# Tuning a nanobody against a Thermococcus DUF835 protein

Target, a DUF835 domain-containing protein from an unclassified Thermococcus (possibly one domain of it): MKIFTLGGASGIFLCDHLEKWELFLTLLNSRKGFVISREPLSFVKRRLGSKEVPVLWLTKVEGENSVHPSRLPYLLQTLVDFMRGEDAPKVVLLDGFEYLVLENGFKPVFKFLTSLKDYALLNNTIVLLPLSKKAFDEREYAMLSKEFPRARSRE

Starting nanobody: QVQLVESGGGLVQAGGSLRLSCAASGRTSDISAMGWFRQAPGKERDIVAAITRKIDFEYYADSVKGRFTISRDNAKNTVYLQMNSLKPEDTAVYYCNALLYNRRSASPSFSWGQGTQVTVSS

The site centers on a helical stretch of the target, where Pro73, Tyr74, Leu76 and Val80 offer packing surfaces beside the polar Gln77, Asp81 and Arg84. A loop bearing target Arg71 and strands bearing target Phe34 and Leu56 extend it.

All structures and binding outcomes here are computed predictions, not measurements. Mutations are always in the nanobody, and numbering is sequential along each chain.

## Trial 1

Binder Arg53 grazes target Gln77, and binder Phe110 rests against target Tyr74. What does p.Arg53Asp + p.Phe110Arg do?

Prediction: Computed binding goes down from the starting design, and no reliable pose emerges. Lost aromatic packing or the charge reversal at 53 could be responsible.

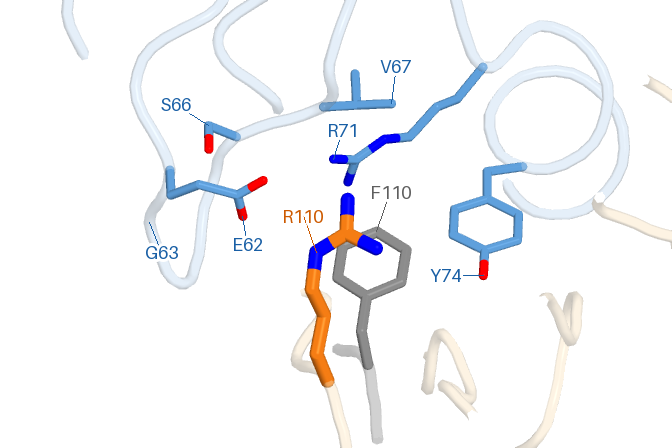
The p.Phe110Arg site, with the old side chain gray, the new one orange, and target residues including Arg71 and Tyr74 blue. Here and below, any dashes link polar atoms that lie close in one sampled model; some don't hold up in repeat predictions, and the text doesn't count them.

## Trial 2

Binder Ile55 sits against target Leu76, Val80 and Tyr119, while binder Tyr101 meets target Thr78 and Asp81. How does p.Ile55Thr + p.Tyr101Arg fare?

Prediction: The variant is predicted to bind more weakly, and its placement is uncertain. Both replacements are more polar, which may undermine packing.

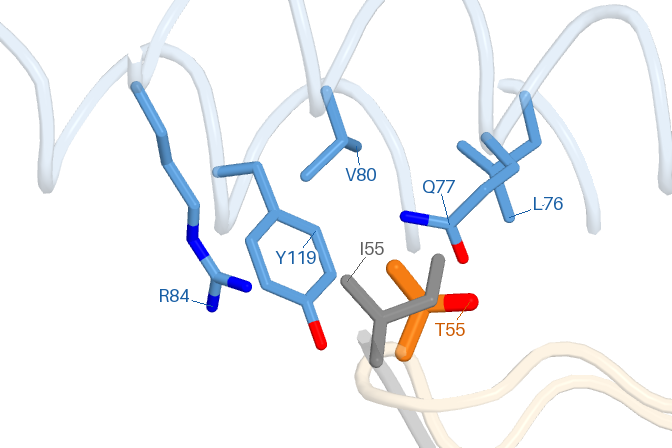
The p.Ile55Thr site, with target Leu76, Val80 and Tyr119.

## Trial 3

Binder Ala33 and Leu99 both contact target Tyr74, and Leu99 also reaches target Gln77. What follows from p.Ala33Pro + p.Leu99Val?

Prediction: The pair is expected to hurt. The new contacts are uncertain, but proline may distort CDR1, or valine may fall short of the target's ring.

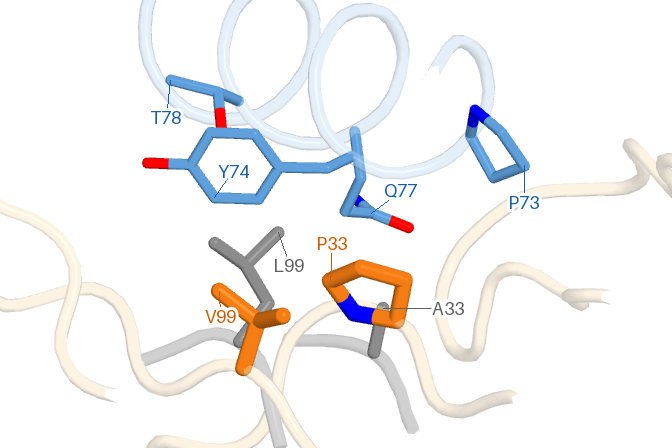
The p.Ala33Pro + p.Leu99Val sites, with target Tyr74 and Gln77.

## Trial 4

Binder Asp56 skims target Tyr119, and binder Pro108 leans on target Leu56. What is the effect of p.Asp56Asn + p.Pro108Ser?

Prediction: The change is computed to be unfavorable, so the starting nanobody remains the best design so far. No dependable pose shows why, though small, polar serine may be a poor partner for leucine.

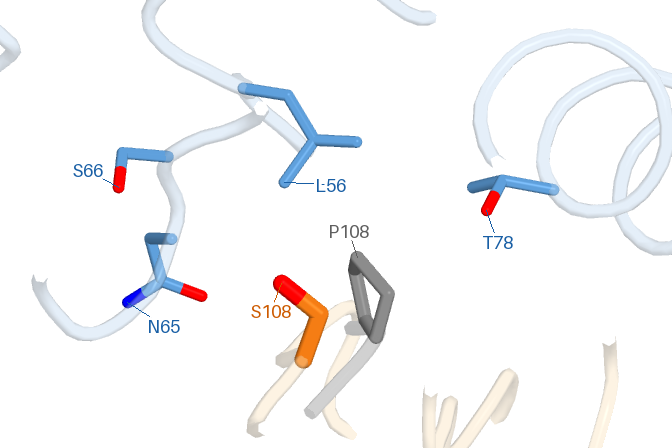
The p.Pro108Ser site, with target Leu56, Asn65 and Thr78.

## Trial 5

Binder Pro108, in CDR3, touches target Leu56. What happens with p.Pro108Val alone?

Prediction: Computed binding goes up sharply, and the mutation is carried forward. Val108 keeps the Leu56 contact, reaches target Thr78 and hydrogen-bonds with target Asn65, including backbone to backbone. Elsewhere, binder Trp112 gains contact with target Arg71, while binder Phe57 loses target Leu76. Valine probably suits this position because it combines a backbone NH, which proline lacks, with a compact nonpolar side chain.

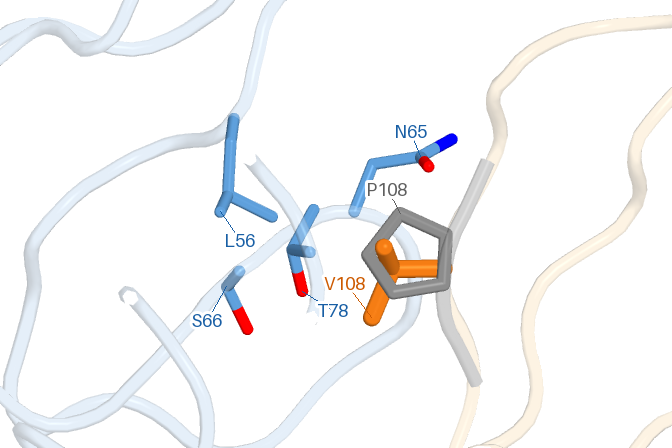
The p.Pro108Val site, with target Leu56, Asn65 and Thr78.

## Trial 6

Binder Ile55 covers target Leu76, Val80 and Tyr119, and binder Leu99 adjoins target Tyr74 and Gln77. How does p.Ile55Val + p.Leu99Ile compare with the best design so far?

Prediction: It is predicted to bind far more weakly, with no trustworthy pose. Both residues stay hydrophobic, suggesting that size or branching matters at one or both positions.

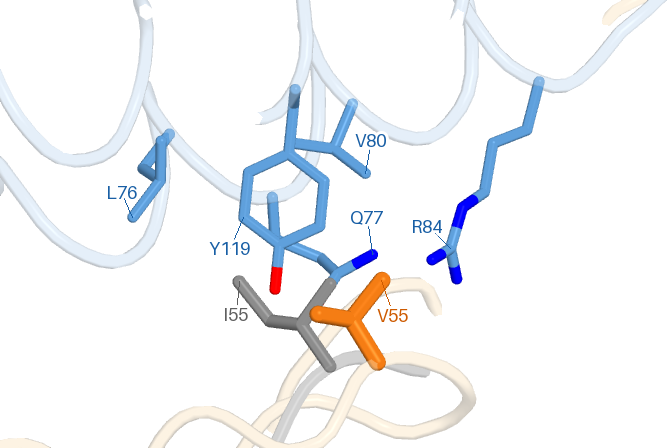
The p.Ile55Val site, with target Leu76, Val80 and Tyr119.

## Trial 7

Binder Arg53 and Ser105 only brush target Gln77 and Pro54, respectively. What does p.Arg53Trp + p.Ser105His do?

Prediction: The pair is expected to help greatly, and both mutations join Val108 in the best design so far. Trp53 makes a backbone-mediated hydrogen bond with target Gln77, while His105 stays marginal. Binder Ile47 now meets target Ser70 and Arg71, and binder Ala50 meets target Tyr74. Binder Phe37, Lys54 and Leu99 lose contacts with target Tyr74, Arg84 and Gln77, respectively. The interface may settle into a better fit, but neither mutation can be credited alone.

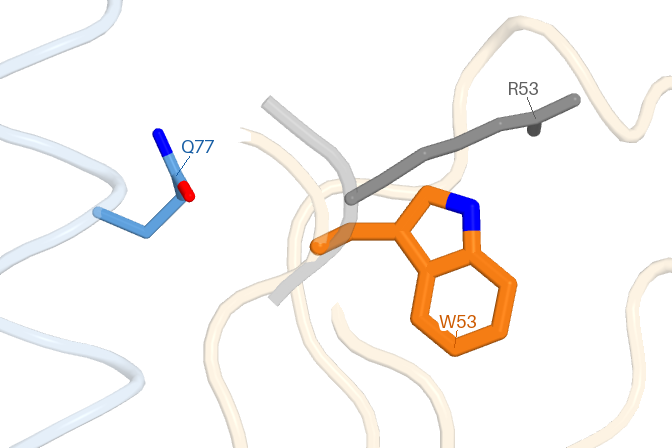
The p.Arg53Trp site, with target Gln77.

## Trial 8

Binder Lys54 lies against target Gln77 and Asp81, with a backbone hydrogen bond to the first and a salt bridge to the second. What follows from p.Lys54Tyr?

Prediction: Computed binding is about the same, and the mutation is not kept. Tyr54 retains the Gln77 interactions but loses those with Asp81, suggesting that the salt bridge adds little overall.

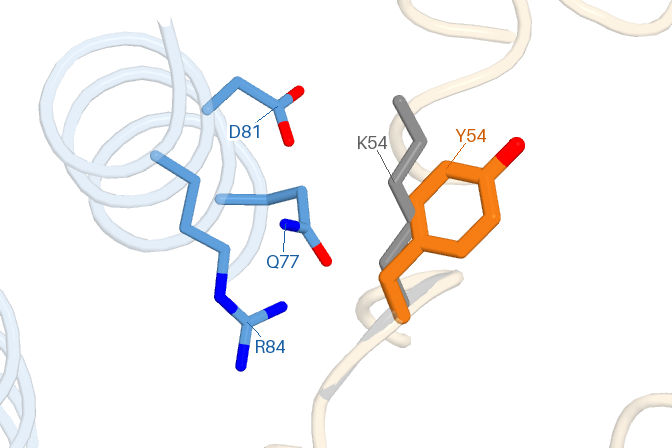
The p.Lys54Tyr site, with target Gln77, Asp81 and Arg84.

## Trial 9

Binder Thr52 contacts target Pro73 and Gln77. Binder Ile55 meets target Leu76, Val80 and Tyr119, with a backbone hydrogen bond to Gln77. How does p.Thr52Ala + p.Ile55Val fare?

Prediction: Computed binding hardly moves, and neither mutation is retained. Ala52 keeps only Gln77, while Val55 preserves isoleucine's contacts and adds packing against Gln77. Valine's tolerance here points toward p.Leu99Ile as the problem in trial 6, although the surrounding sequence differs.

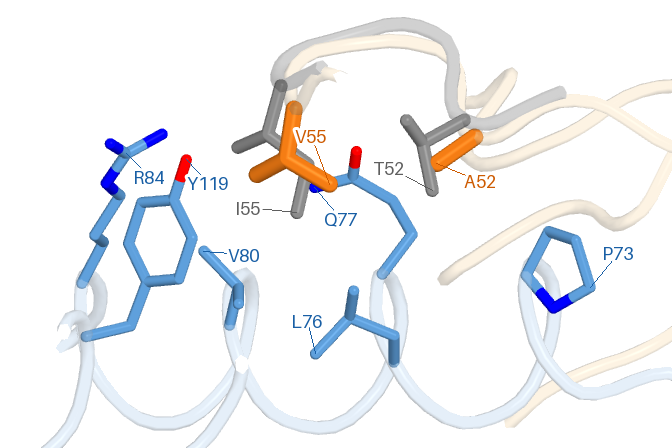
The p.Thr52Ala + p.Ile55Val sites, with target Pro73, Leu76, Gln77 and Val80.

## Trial 10

Binder Met34 and Ile51 make only glancing contact with target Tyr74 and Pro73, respectively. What is the effect of p.Met34Leu + p.Ile51Thr?

Prediction: The pair is computed to be roughly neutral and is set aside. Both replacements remain peripheral, which probably explains the tolerance.

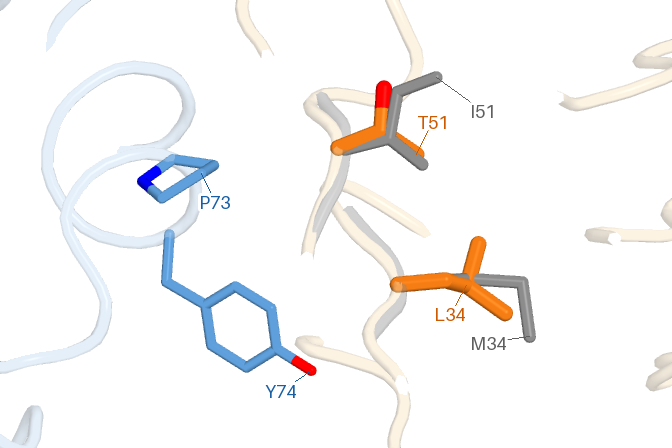
The p.Met34Leu + p.Ile51Thr sites, with target Pro73 and Tyr74.

## Trial 11

Binder Ile55 occupies the target patch of Leu76, Val80 and Tyr119, whose tyrosine binder Asp56 scarcely reaches. What happens with p.Ile55Tyr + p.Asp56Ser?

Prediction: Computed binding goes down steeply, and the pose is unresolved. Tyrosine may be too bulky for a patch that accepts isoleucine or valine, though losing Asp56 could also matter.

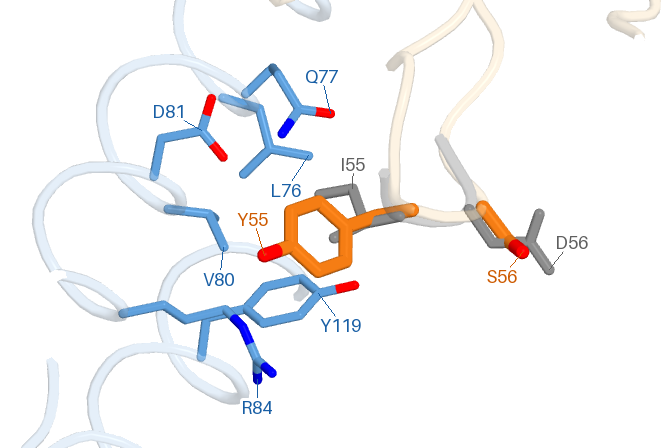
The p.Ile55Tyr + p.Asp56Ser sites, with target Leu76, Val80 and Tyr119.

## Trial 12

In the best design so far, binder Phe57 contacts target Leu72, Pro73, Leu76, Lys111, Phe112 and Ser115. What does p.Phe57Leu do?

Prediction: This mutation is expected to hurt badly. The variant cannot be placed reliably, but leucine probably fails to cover the largely nonpolar surface spanned by the flat ring.

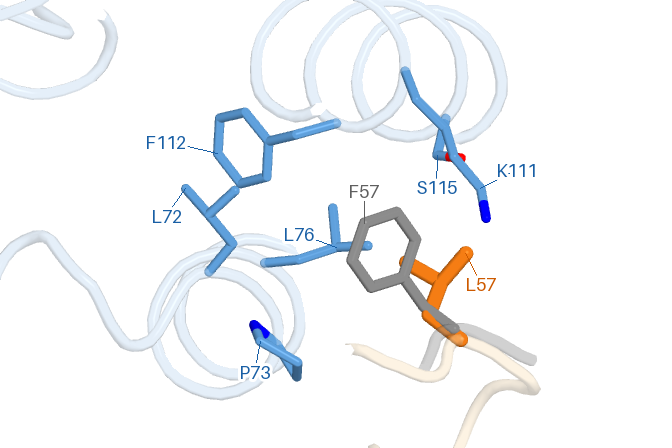
The p.Phe57Leu variant overlaid on the earlier design's pose, with target Leu72, Pro73, Leu76 and Phe112.

## Trial 13

Binder Leu99, in CDR3, rests on target Tyr74. How does p.Leu99Val fare by itself?

Prediction: The variant is predicted to bind much more weakly, and its contacts are uncertain. Together with trials 3 and 6, this suggests that leucine's shape fits beside Tyr74 better than valine or isoleucine, which branch closer to the backbone.

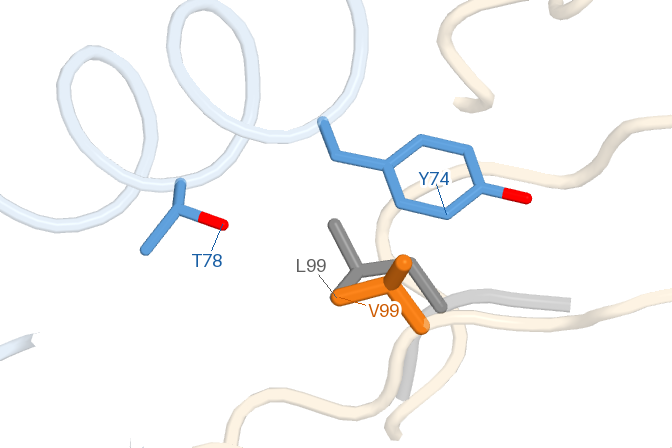
The p.Leu99Val site, with target Tyr74 and Thr78.

## Trial 14

Binder Val108 touches target Thr78 and makes backbone hydrogen bonds with target Asn65. What follows from p.Val108Tyr?

Prediction: The mutation is computed to be strongly unfavorable. Tyr108 keeps those interactions and adds target Leu56. However, binder Tyr101 loses target Thr78 and Asp81, and binder Ala106 loses target Phe34. The larger ring probably makes room for itself by displacing other parts of CDR3.

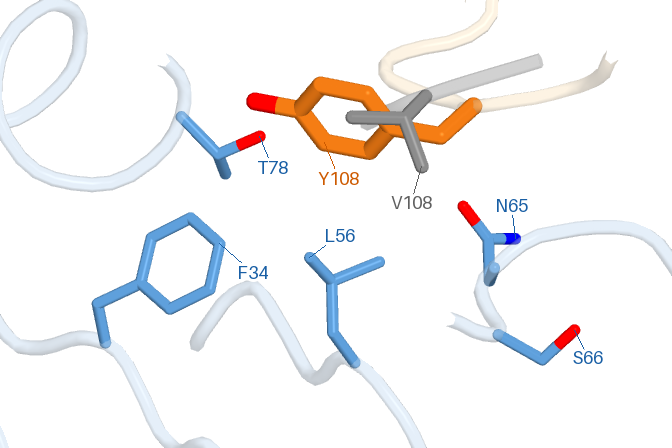
The p.Val108Tyr site, with target Phe34, Leu56, Asn65 and Thr78.

## Trial 15

Binder Lys54 engages target Gln77 and forms a salt bridge with target Asp81, while binder Phe110 contacts target Ser66 and Tyr74. What is the effect of p.Lys54Thr + p.Phe110Gln?

Prediction: Computed binding goes up, and both mutations are kept. Thr54 gives up the salt bridge, retains a backbone hydrogen bond with target Gln77, and adds hydrogen bonds to target Gln77 and Arg84. Gln110 stays against Tyr74 and hydrogen-bonds to target Arg71. Binder Ile55 loses its hydrogen bond to Gln77, and binder Phe57 loses target Lys111. Neutral polar groups plausibly suit the two target arginines, though the contributions cannot be separated.

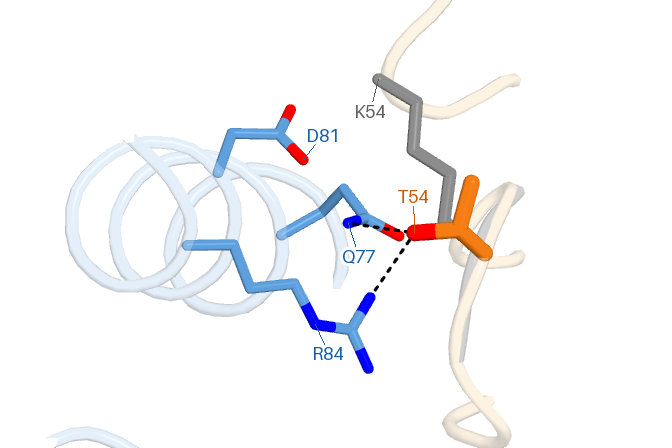
The p.Lys54Thr site, with target Gln77, Asp81 and Arg84.

## The resulting design and the target's preferences

The best design overall carries p.Arg53Trp + p.Lys54Thr + p.Ser105His + p.Pro108Val + p.Phe110Gln. It is predicted to bind far more tightly than the starting nanobody, with a confidently modelled interface.

Final nanobody: QVQLVESGGGLVQAGGSLRLSCAASGRTSDISAMGWFRQAPGKERDIVAAITWTIDFEYYADSVKGRFTISRDNAKNTVYLQMNSLKPEDTAVYYCNALLYNRRHASVSQSWGQGTQVTVSS

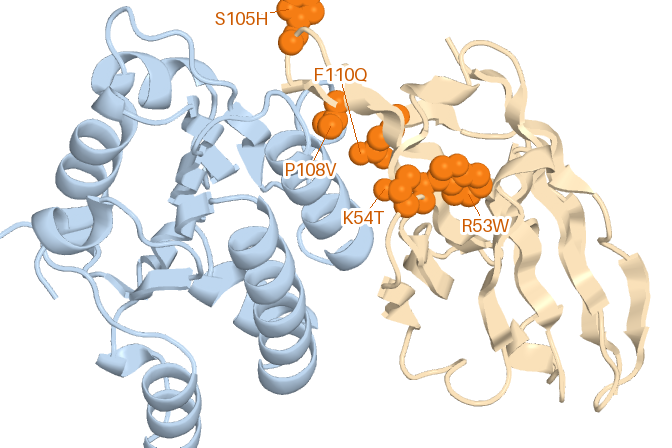
The final complex, with the target pale blue, the binder pale orange, and side chains that differ from the start as orange spheres.

The predictions favor closely fitted hydrophobic side chains along the target helix. On the binder, that means leucine at 99 against target Tyr74, phenylalanine at 57 across the surface around target Pro73 and Phe112, and isoleucine, or perhaps valine, at 55. Binder Gly35 and Asn97 also hydrogen-bond to Tyr74, though neither is varied.

At binder position 108, they favor compact valine, whose backbone can pair with target Asn65. Binder Trp53 with His105 is favored as a pair, as is Thr54 with Gln110, which offers neutral hydrogen-bonding partners to target Gln77, Arg84 and Arg71. The salt bridge from position 54 appears dispensable.

The predictions argue against leucine at 57, valine at 99 and tyrosine at 108. Less certainly, since the evidence comes from paired mutations, they also disfavor isoleucine at 99 and polar or bulky residues at 55.